# Reading the interface of a minibinder for a Streptomyces SH3 domain-containing protein

Target, an SH3 domain-containing protein from Streptomyces: MRGLRPALIGAGIAGALMAAASTAPAQAVSSPAAATHVSPARALLWIPSTGGWIKTCKESTCSKVVYAANRDQLWGIRYENNRFGNRWYQVVTVAGDRGWIWCGNTEAPCHD

Starting binder, 71 residues: MSEAEIDAVVEAMRRRAESEFSPEDLEELLREARENLRSGPASLSEEEQNNFIRAFIEAFREEKALERAAQ

Backbone model:
């Protein structure tokens, strides 16, 4: 598994700062832990969804982009930890939608 | 995807990206794209191939810009 690159610091301007209530709240929230975590080297990797929203940024309260159904194959670009220490994968669907999906809604690892 | 299909997608990507990146960065982009396509789904429609090309180039461009800003 080579090629997923860490996002240098989240360019999370996907900008939709709507503080809408999130649909994936409980499992995404942990104790506040600092810090964006830089992931390994970049390449698109196939990440199967287990069912979850692809969102405009790396938090459960971010705006929805598109739902990734169970078994949808996503192109993982990179991953980052949000400010709570939760890993999110930046992904692209085969339809070309780009966004962030929480690791717990995928088969990809939540930690190394 | 067959190697012939992968070659076609990678060549389309080269044509779209060759004026934007240095030769070294372009070869890195194409190598990574080829590796991904080999491990990916058995087939992609033409529309899905175009989506892949666009998304991969955009992600690569963003990373190179961040690398330059960090230097």
């Amino acid at each position: 598994m080579r090629g997923l690159r860490p996002a240098l610091i989240g360019a999370g301007i996907a900008g939709a700062l709507m503080a809408a209530a999130s649909t994936a709240p409980a499992q995404a929230v942990s104790s506040p832990a600092a810090a964006t975590h830089v992931s390994p080297a970049r390449a698109l990797l196939w990440i199967p969804s287990t069912g979850g929203w692809i969102k405009t940024c790396k938090e459960s309260t971010c705006s929805k982009v598109v739902y990734a159904a169970n078994r949808d194959q996503l192109w993982g670009i990179r991953y980052e930890n949000n400010r709570f220490g939760n890993r999110w994968y930046q992904v692209v669907t085969v339809a070309g939608d780009r966004g962030w999906i929480w690791c717990g809604n995928t088969e990809a690892p939540c930690h190394d | 995807m067959s190697e012939a299909e992968i070659d076609a997608v990678v060549e389309a990507m080269r044509r779209r990206a060759e004026s934007e990146f240095s030769p070294e960065d372009l070869e890195e982009l194409l190598r990574e794209a080829r590796e991904n396509l080999r491990s990916g789904p058995a087939s992609l429609s033409e529309e899905e191939q175009n989506n892949f090309i666009r998304a991969f180039i955009e992600a690569f461009r963003e990373e190179k810009a961040l690398e330059r800003a960090a230097q």

The target site combines hydrophobic strand residues (Trp46, Trp75, Ile77, Val92), two charged ones (Arg78, Arg98), and loops around Leu44 and Val94. The binder meets it with helix 2, helix 3 and the loop between them.

All structures and binding effects here are predicted by computer, not measured in a laboratory. Each step mutates the best binder so far, called the reference.

## Step 1

What follows from phenylalanine 56 to methionine and glutamate 62 to tyrosine? On helix 3, Phe56 touches target Leu44, while Glu62 forms salt bridges with target Arg78 and Arg98.

The variant far outperforms the start in silico and becomes the reference. Met56 still touches target Leu44, and Tyr62 lies against target Arg78. The binder shifts, and its Glu32 gains a hydrogen bond to the target's Ala43 backbone. Better seating may outweigh the lost salt bridges, though neither mutation can be credited alone.

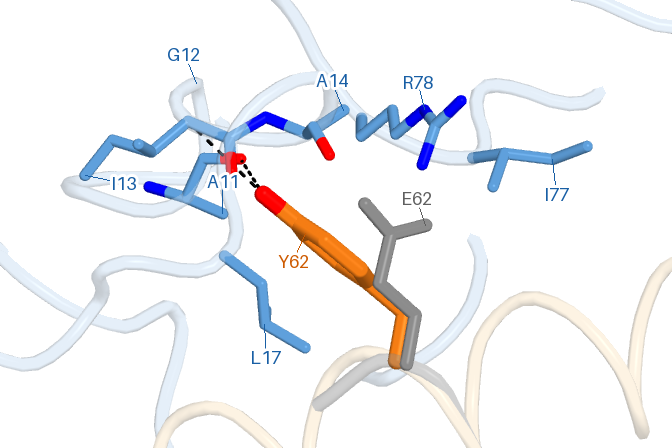
Glutamate 62 to tyrosine near target Ile77 and Arg78, with the old side chain gray, the new one orange and target residues blue. Dashes in these pictures mark polar contacts in a single prediction; the text goes by what most predictions agree on, which may be fewer bonds.

## Step 2

How does helix 3 take alanine 59 to phenylalanine, phenylalanine 60 to arginine, glutamate 63 to arginine and leucine 66 to valine? The first three touch target Ala43, with Ala59 also meeting target Leu44 and Ile77. Leu66 grazes target Val38.

This design underperforms badly in silico, with no reliable pose. A ring may not fit in alanine's space, and added arginines may repel the target's own.

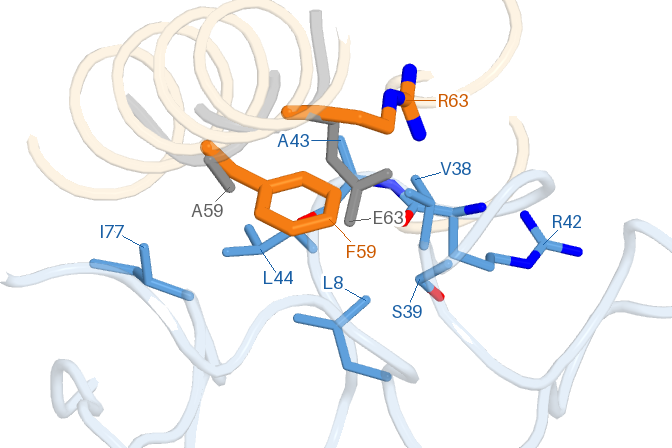
Alanine 59 to phenylalanine and glutamate 63 to arginine, overlaid on the reference pose near target Ala43, Leu44 and Ile77.

## Step 3

What about glutamate 32 to asparagine and asparagine 36 to serine, on helix 2? Glu32 hydrogen-bonds to the target's Ala43 backbone, and Asn36 to target Leu44 and Trp46.

In silico, the pair underperforms by a wide margin. Asn32 rests against target Arg42 and Ala43, while Ser36 keeps only the bond to target Leu44. Lost hydrogen bonds and a shifted pose probably contribute.

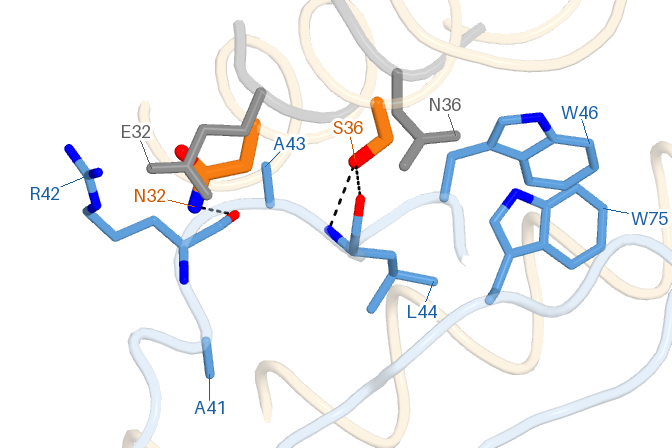
Asparagine 36 to serine and glutamate 32 to asparagine beside target Ala43, Leu44 and Trp46.

## Step 4

What if asparagine 36 to serine comes with leucine 66 to alanine? Asn36 bonds to target Leu44 and Trp46, whereas Leu66 only brushes target Val38.

The variant roughly matches the reference in silico and is not kept. Ser36 bonds to target Trp46, and Ala66 has no stable partner. A new hydrogen bond from binder Tyr62 to target Arg78 may offset the losses.

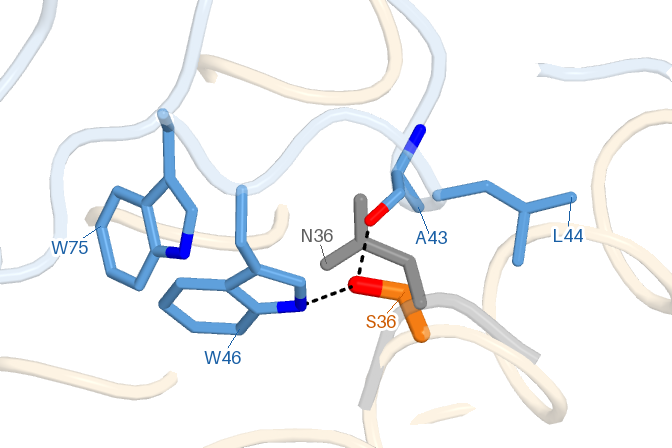
Asparagine 36 to serine near target Leu44 and Trp46.

## Step 5

How does asparagine 36 to serine fare with alanine 59 to valine? Asn36 bonds to target Leu44 and Trp46, and Ala59 sits against target Ala43, Leu44 and Ile77.

It greatly underperforms in silico. Ser36 bonds only to target Leu44, Val59 touches only target Ile77, and binder Glu32 loses its hydrogen bond. The shifted binder seems to engage the target's Leu44 loop less fully.

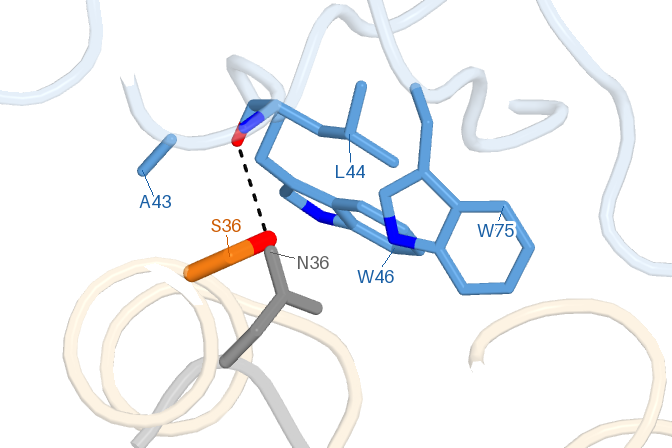
Asparagine 36 to serine with target Ala43, Leu44 and Trp46.

## Step 6

What comes of glutamate 35 to aspartate, glutamate 48 to alanine, phenylalanine 52 to threonine and glutamate 67 to isoleucine? Glu48 touches target Val94, and Phe52 target Leu44 and Trp75. Glu35 and Glu67 skim target Arg42 and Val38, respectively.

The set underperforms severely in silico and cannot be placed confidently. Losing the Phe52 ring is a plausible cause, since threonine covers much less hydrophobic surface.

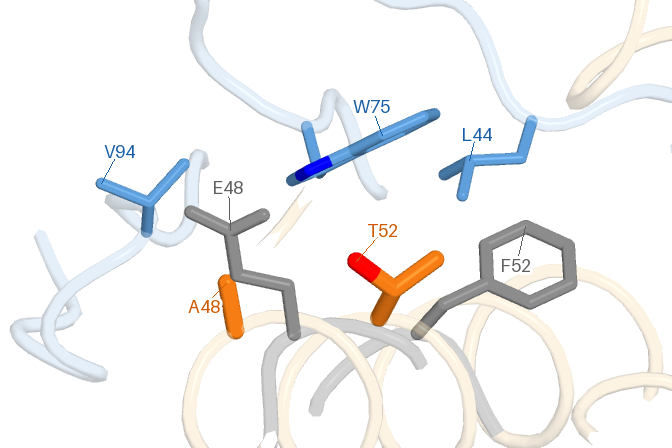
Phenylalanine 52 to threonine and glutamate 48 to alanine near target Leu44, Trp75 and Val94.

## Step 7

What happens with glutamate 32 to asparagine, asparagine 36 to serine, alanine 59 to valine and tyrosine 62 to glutamate? Glu32 bonds to target Ala43, and Asn36 to target Leu44 and Trp46. Ala59 touches target Ala43, Leu44 and Ile77, and Tyr62 target Arg78.

Together they far outperform the reference in silico, and all four carry forward alongside Met56. Asn32 and Ser36 hydrogen-bond to the target backbone at Ala41 and Leu44, Val59 meets target Ile77, and Glu62 forms a salt bridge with target Arg98. The pose shifts, bringing binder Leu37 and Pro41 onto target Trp75. Three of these mutations appear in losing pairs while Tyr62 is present, so their value probably depends on the combination.

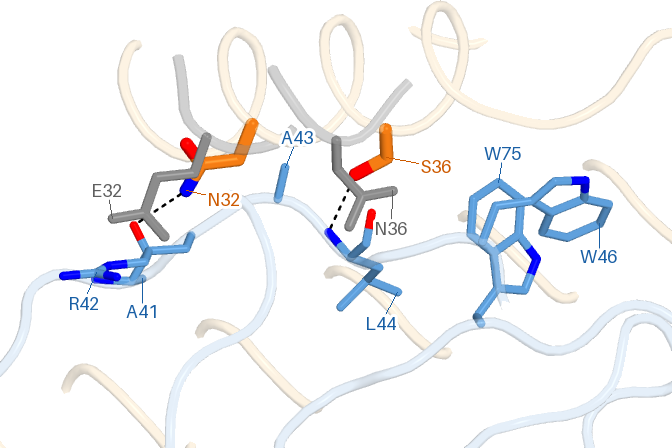
Asparagine 36 to serine and glutamate 32 to asparagine near target Ala41, Arg42 and Leu44.

## Step 8

What is the effect of glutamate 28 to isoleucine, leucine 37 to valine, glycine 40 to tryptophan and alanine 55 to valine? Leu37 touches target Trp75, and Ala55 target Val92. Glu28 grazes target Pro40 and Ala41, and loop residue Gly40 brushes target Trp46.

The result underperforms heavily in silico. Trp40 reaches target Trp46 and Trp75, and Val55 retains target Val92, but Ile28 and Val37 lack steady contacts. Added bulk may displace the binder, whose Asn51 loses its hold on target Ala95.

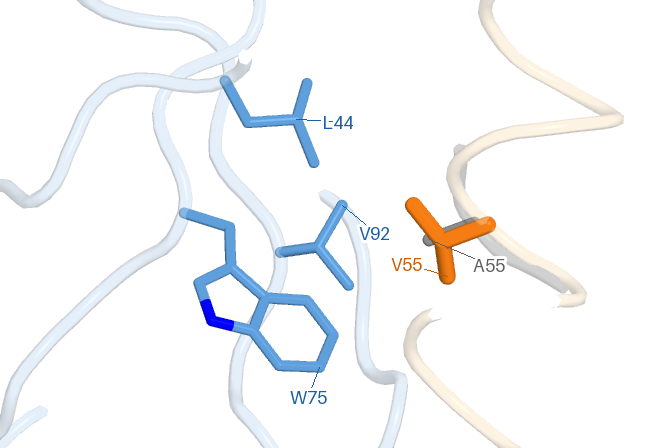
Alanine 55 to valine beside target Leu44, Trp75 and Val92.

## Step 9

How do asparagine 32 to aspartate and glutamate 62 to valine fare? Asn32 bonds to target Ala41 and touches target Arg42, while Glu62 pairs with target Arg98.

They underperform sharply in silico. Asp32 merely rests on target Ala43, and Val62 has no lasting contact. Losing both a backbone hydrogen bond and a salt bridge is the likely cost.

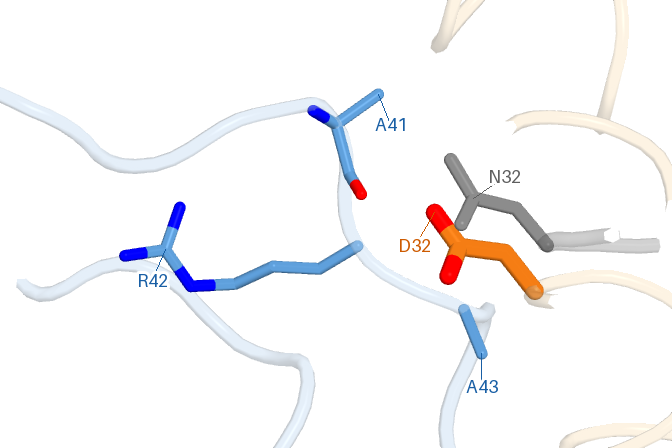
Asparagine 32 to aspartate near target Ala41, Arg42 and Ala43.

## Step 10

What do serine 36 to leucine and glutamate 62 to methionine do? Ser36 bonds to the target's Leu44 backbone, and Glu62 pairs with target Arg98.

In silico, this variant far underperforms the reference. Leu36 contacts target Leu44, Leu45 and Trp46, bonding to the last through its own backbone, but Met62 scarcely reaches target Arg98. The new packing apparently cannot repay the lost salt bridge and contacts lost elsewhere on helix 2.

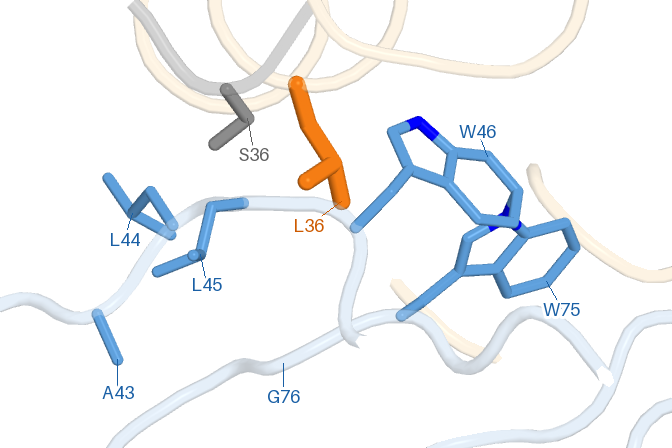
Serine 36 to leucine against target Leu44, Leu45 and Trp46.

## Step 11

What results from glutamate 28 to lysine, proline 41 to alanine, phenylalanine 52 to lysine and phenylalanine 60 to leucine? Glu28 skims target Pro40 and Ala41, and Pro41 touches target Trp46 and Trp75. Phe52 meets target Trp75, and Phe60 target Ala41.

The design strongly underperforms in silico, and its pose is uncertain. Shrinking proline and placing a charge beside target Trp75 may spoil the hydrophobic patch.

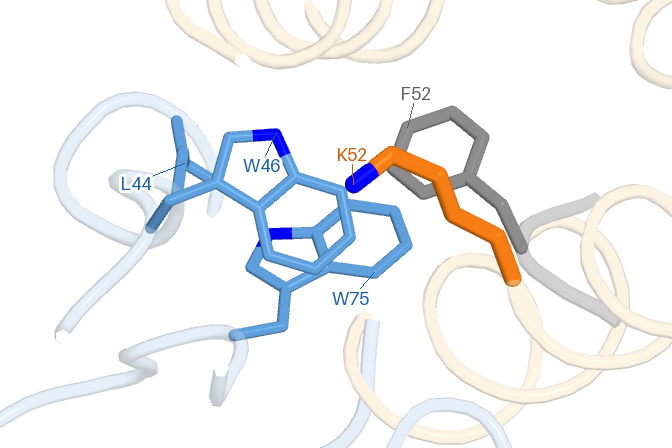
Phenylalanine 52 to lysine near target Leu44, Trp46 and Trp75.

## Step 12

What about asparagine 32 to glutamine with glutamate 62 to tyrosine? Asn32 engages target Ala41 and Arg42, and Glu62 target Arg98.

The pair underperforms greatly in silico, yielding no dependable pose. Glutamine may be too long for the backbone bond, and tyrosine cannot form a salt bridge. Tyr62 belongs to the winner of step 1, so any penalty from it may depend on context.

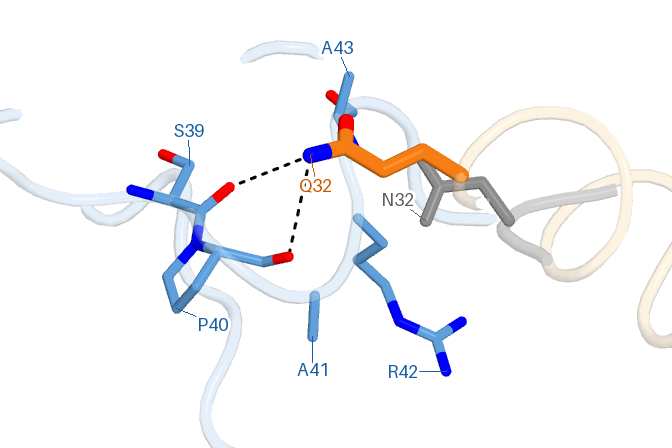
Asparagine 32 to glutamine near target Ala41 and Arg42.

## Step 13

How does the binder respond to leucine 37 to histidine, glutamate 48 to leucine, phenylalanine 52 to leucine and glutamate 62 to phenylalanine? Leu37 and Phe52 touch target Trp75, Glu48 meets target Val94, and Glu62 pairs with target Arg98.

By a large margin, it underperforms in silico. No trustworthy pose emerges, perhaps because tryptophan packing and charge pairing are disturbed together.

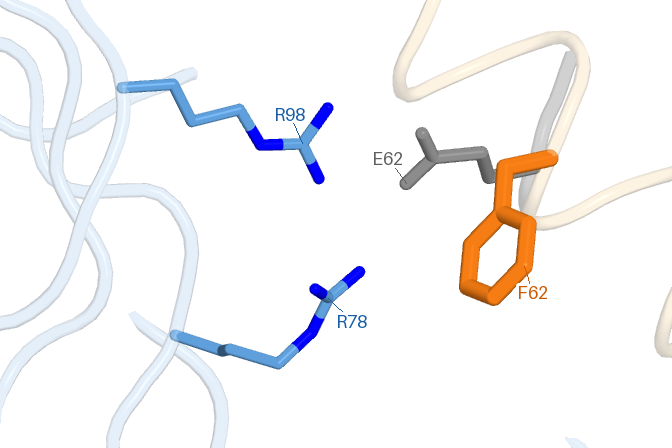
Glutamate 62 to phenylalanine, overlaid on the reference pose near target Arg78 and Arg98.

## Step 14

Where do asparagine 32 to aspartate, leucine 37 to tyrosine, valine 59 to isoleucine and glutamate 67 to isoleucine lead? Asn32 bonds to target Ala41, Leu37 touches target Trp75, and Val59 target Ile77. Glu67 brushes target Ser39 through Ala41.

The combination underperforms badly in silico. Ile59 contacts target Ile77 and Arg98, but the other three lack stable partners, and binder Ser36 loses its hydrogen bond. Helix 2 appears to be unseated.

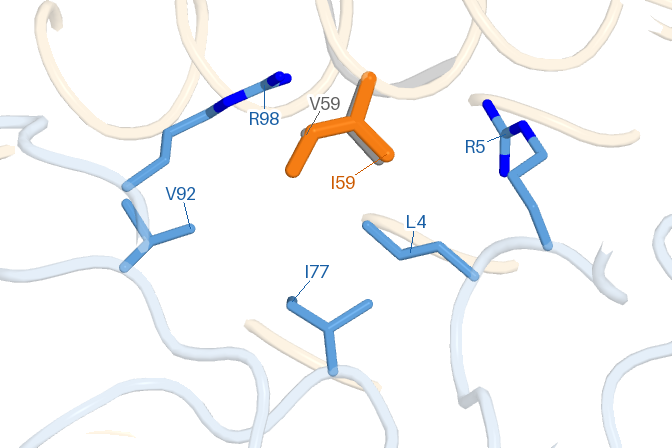
Valine 59 to isoleucine near target Ile77, Val92 and Arg98.

## Step 15

What follows from asparagine 51 to serine, phenylalanine 52 to leucine, glutamate 63 to phenylalanine and glutamate 67 to glutamine? Asn51 bonds to the target backbone at Val94 and Ala95, and Phe52 touches target Trp75. Glu63 pairs with target Arg78, and Glu67 grazes target Ser39 through Ala41.

This variant underperforms severely in silico. Ser51 hardly reaches its target loop, Leu52 moves to target Trp46, and Phe63 and Gln67 make no steady contact. The lost backbone bonds and salt bridge probably contribute.

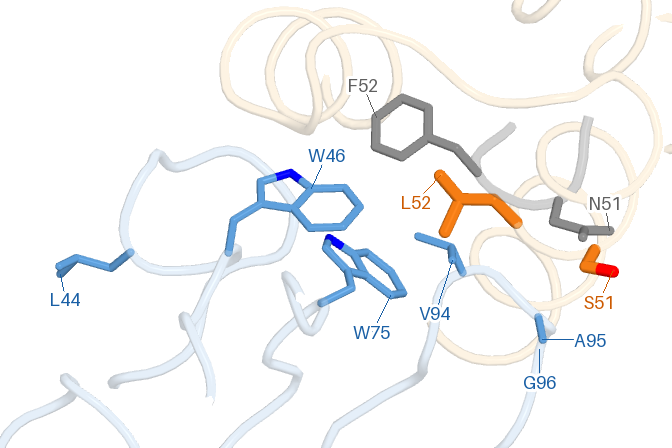
Asparagine 51 to serine and phenylalanine 52 to leucine near target Trp46, Trp75, Val94 and Ala95.

## Step 16

What comes of asparagine 51 to alanine and valine 59 to alanine? Asn51 bonds to target Val94 and Ala95, while Val59 rests on target Ile77.

In silico, the pair far underperforms the reference. Ala51 only brushes target Val94, and Ala59 target Ile77. Both seem too short in this pose, and a new salt bridge from binder Glu62 to target Arg78 does not compensate.

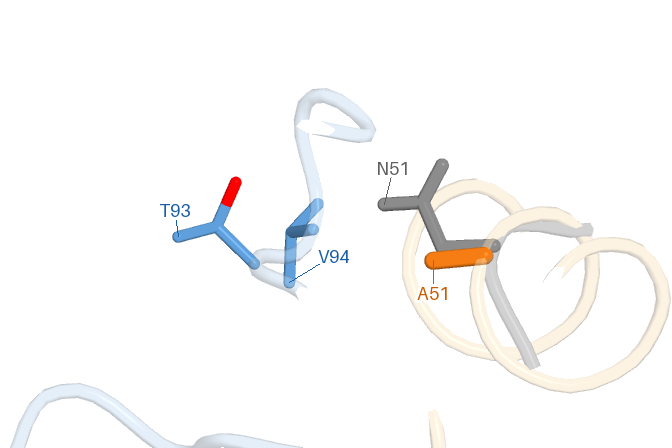
Asparagine 51 to alanine beside target Thr93 and Val94.

## What this target wants

The best design comes from step 7: MSEAEIDAVVEAMRRRAESEFSPEDLEELLRNARESLRSGPASLSEEEQNNFIRAMIEVFREEKALERAAQ

It differs from the start at Asn32, Ser36, Met56 and Val59, and far outperforms it in silico, with a confidently predicted interface.

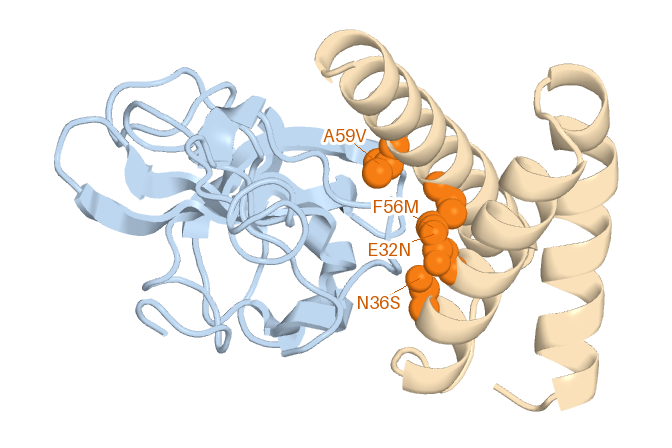
The final complex, with the target pale blue, the binder pale orange and side chains that differ from the start as orange spheres.

The predictions favor short polar side chains that bond to the target's loop backbones: binder Asn32, Ser36 and Asn51. They favor hydrophobic cover from binder Leu37, Pro41 and Phe52 around target Trp75, with Ala55 on target Val92, Met56 on target Leu44 and Val59 on target Ile77. Acidic Glu62 and Glu63 complement target Arg98 and Arg78.

Because the mutations come in groups, these preferences are best read as a set. In this pose, the predictions argue against shrinking binder Asn51, replacing the Phe52 ring, removing the Glu62 charge, or adding bulk that gains local contacts at the expense of neighboring ones.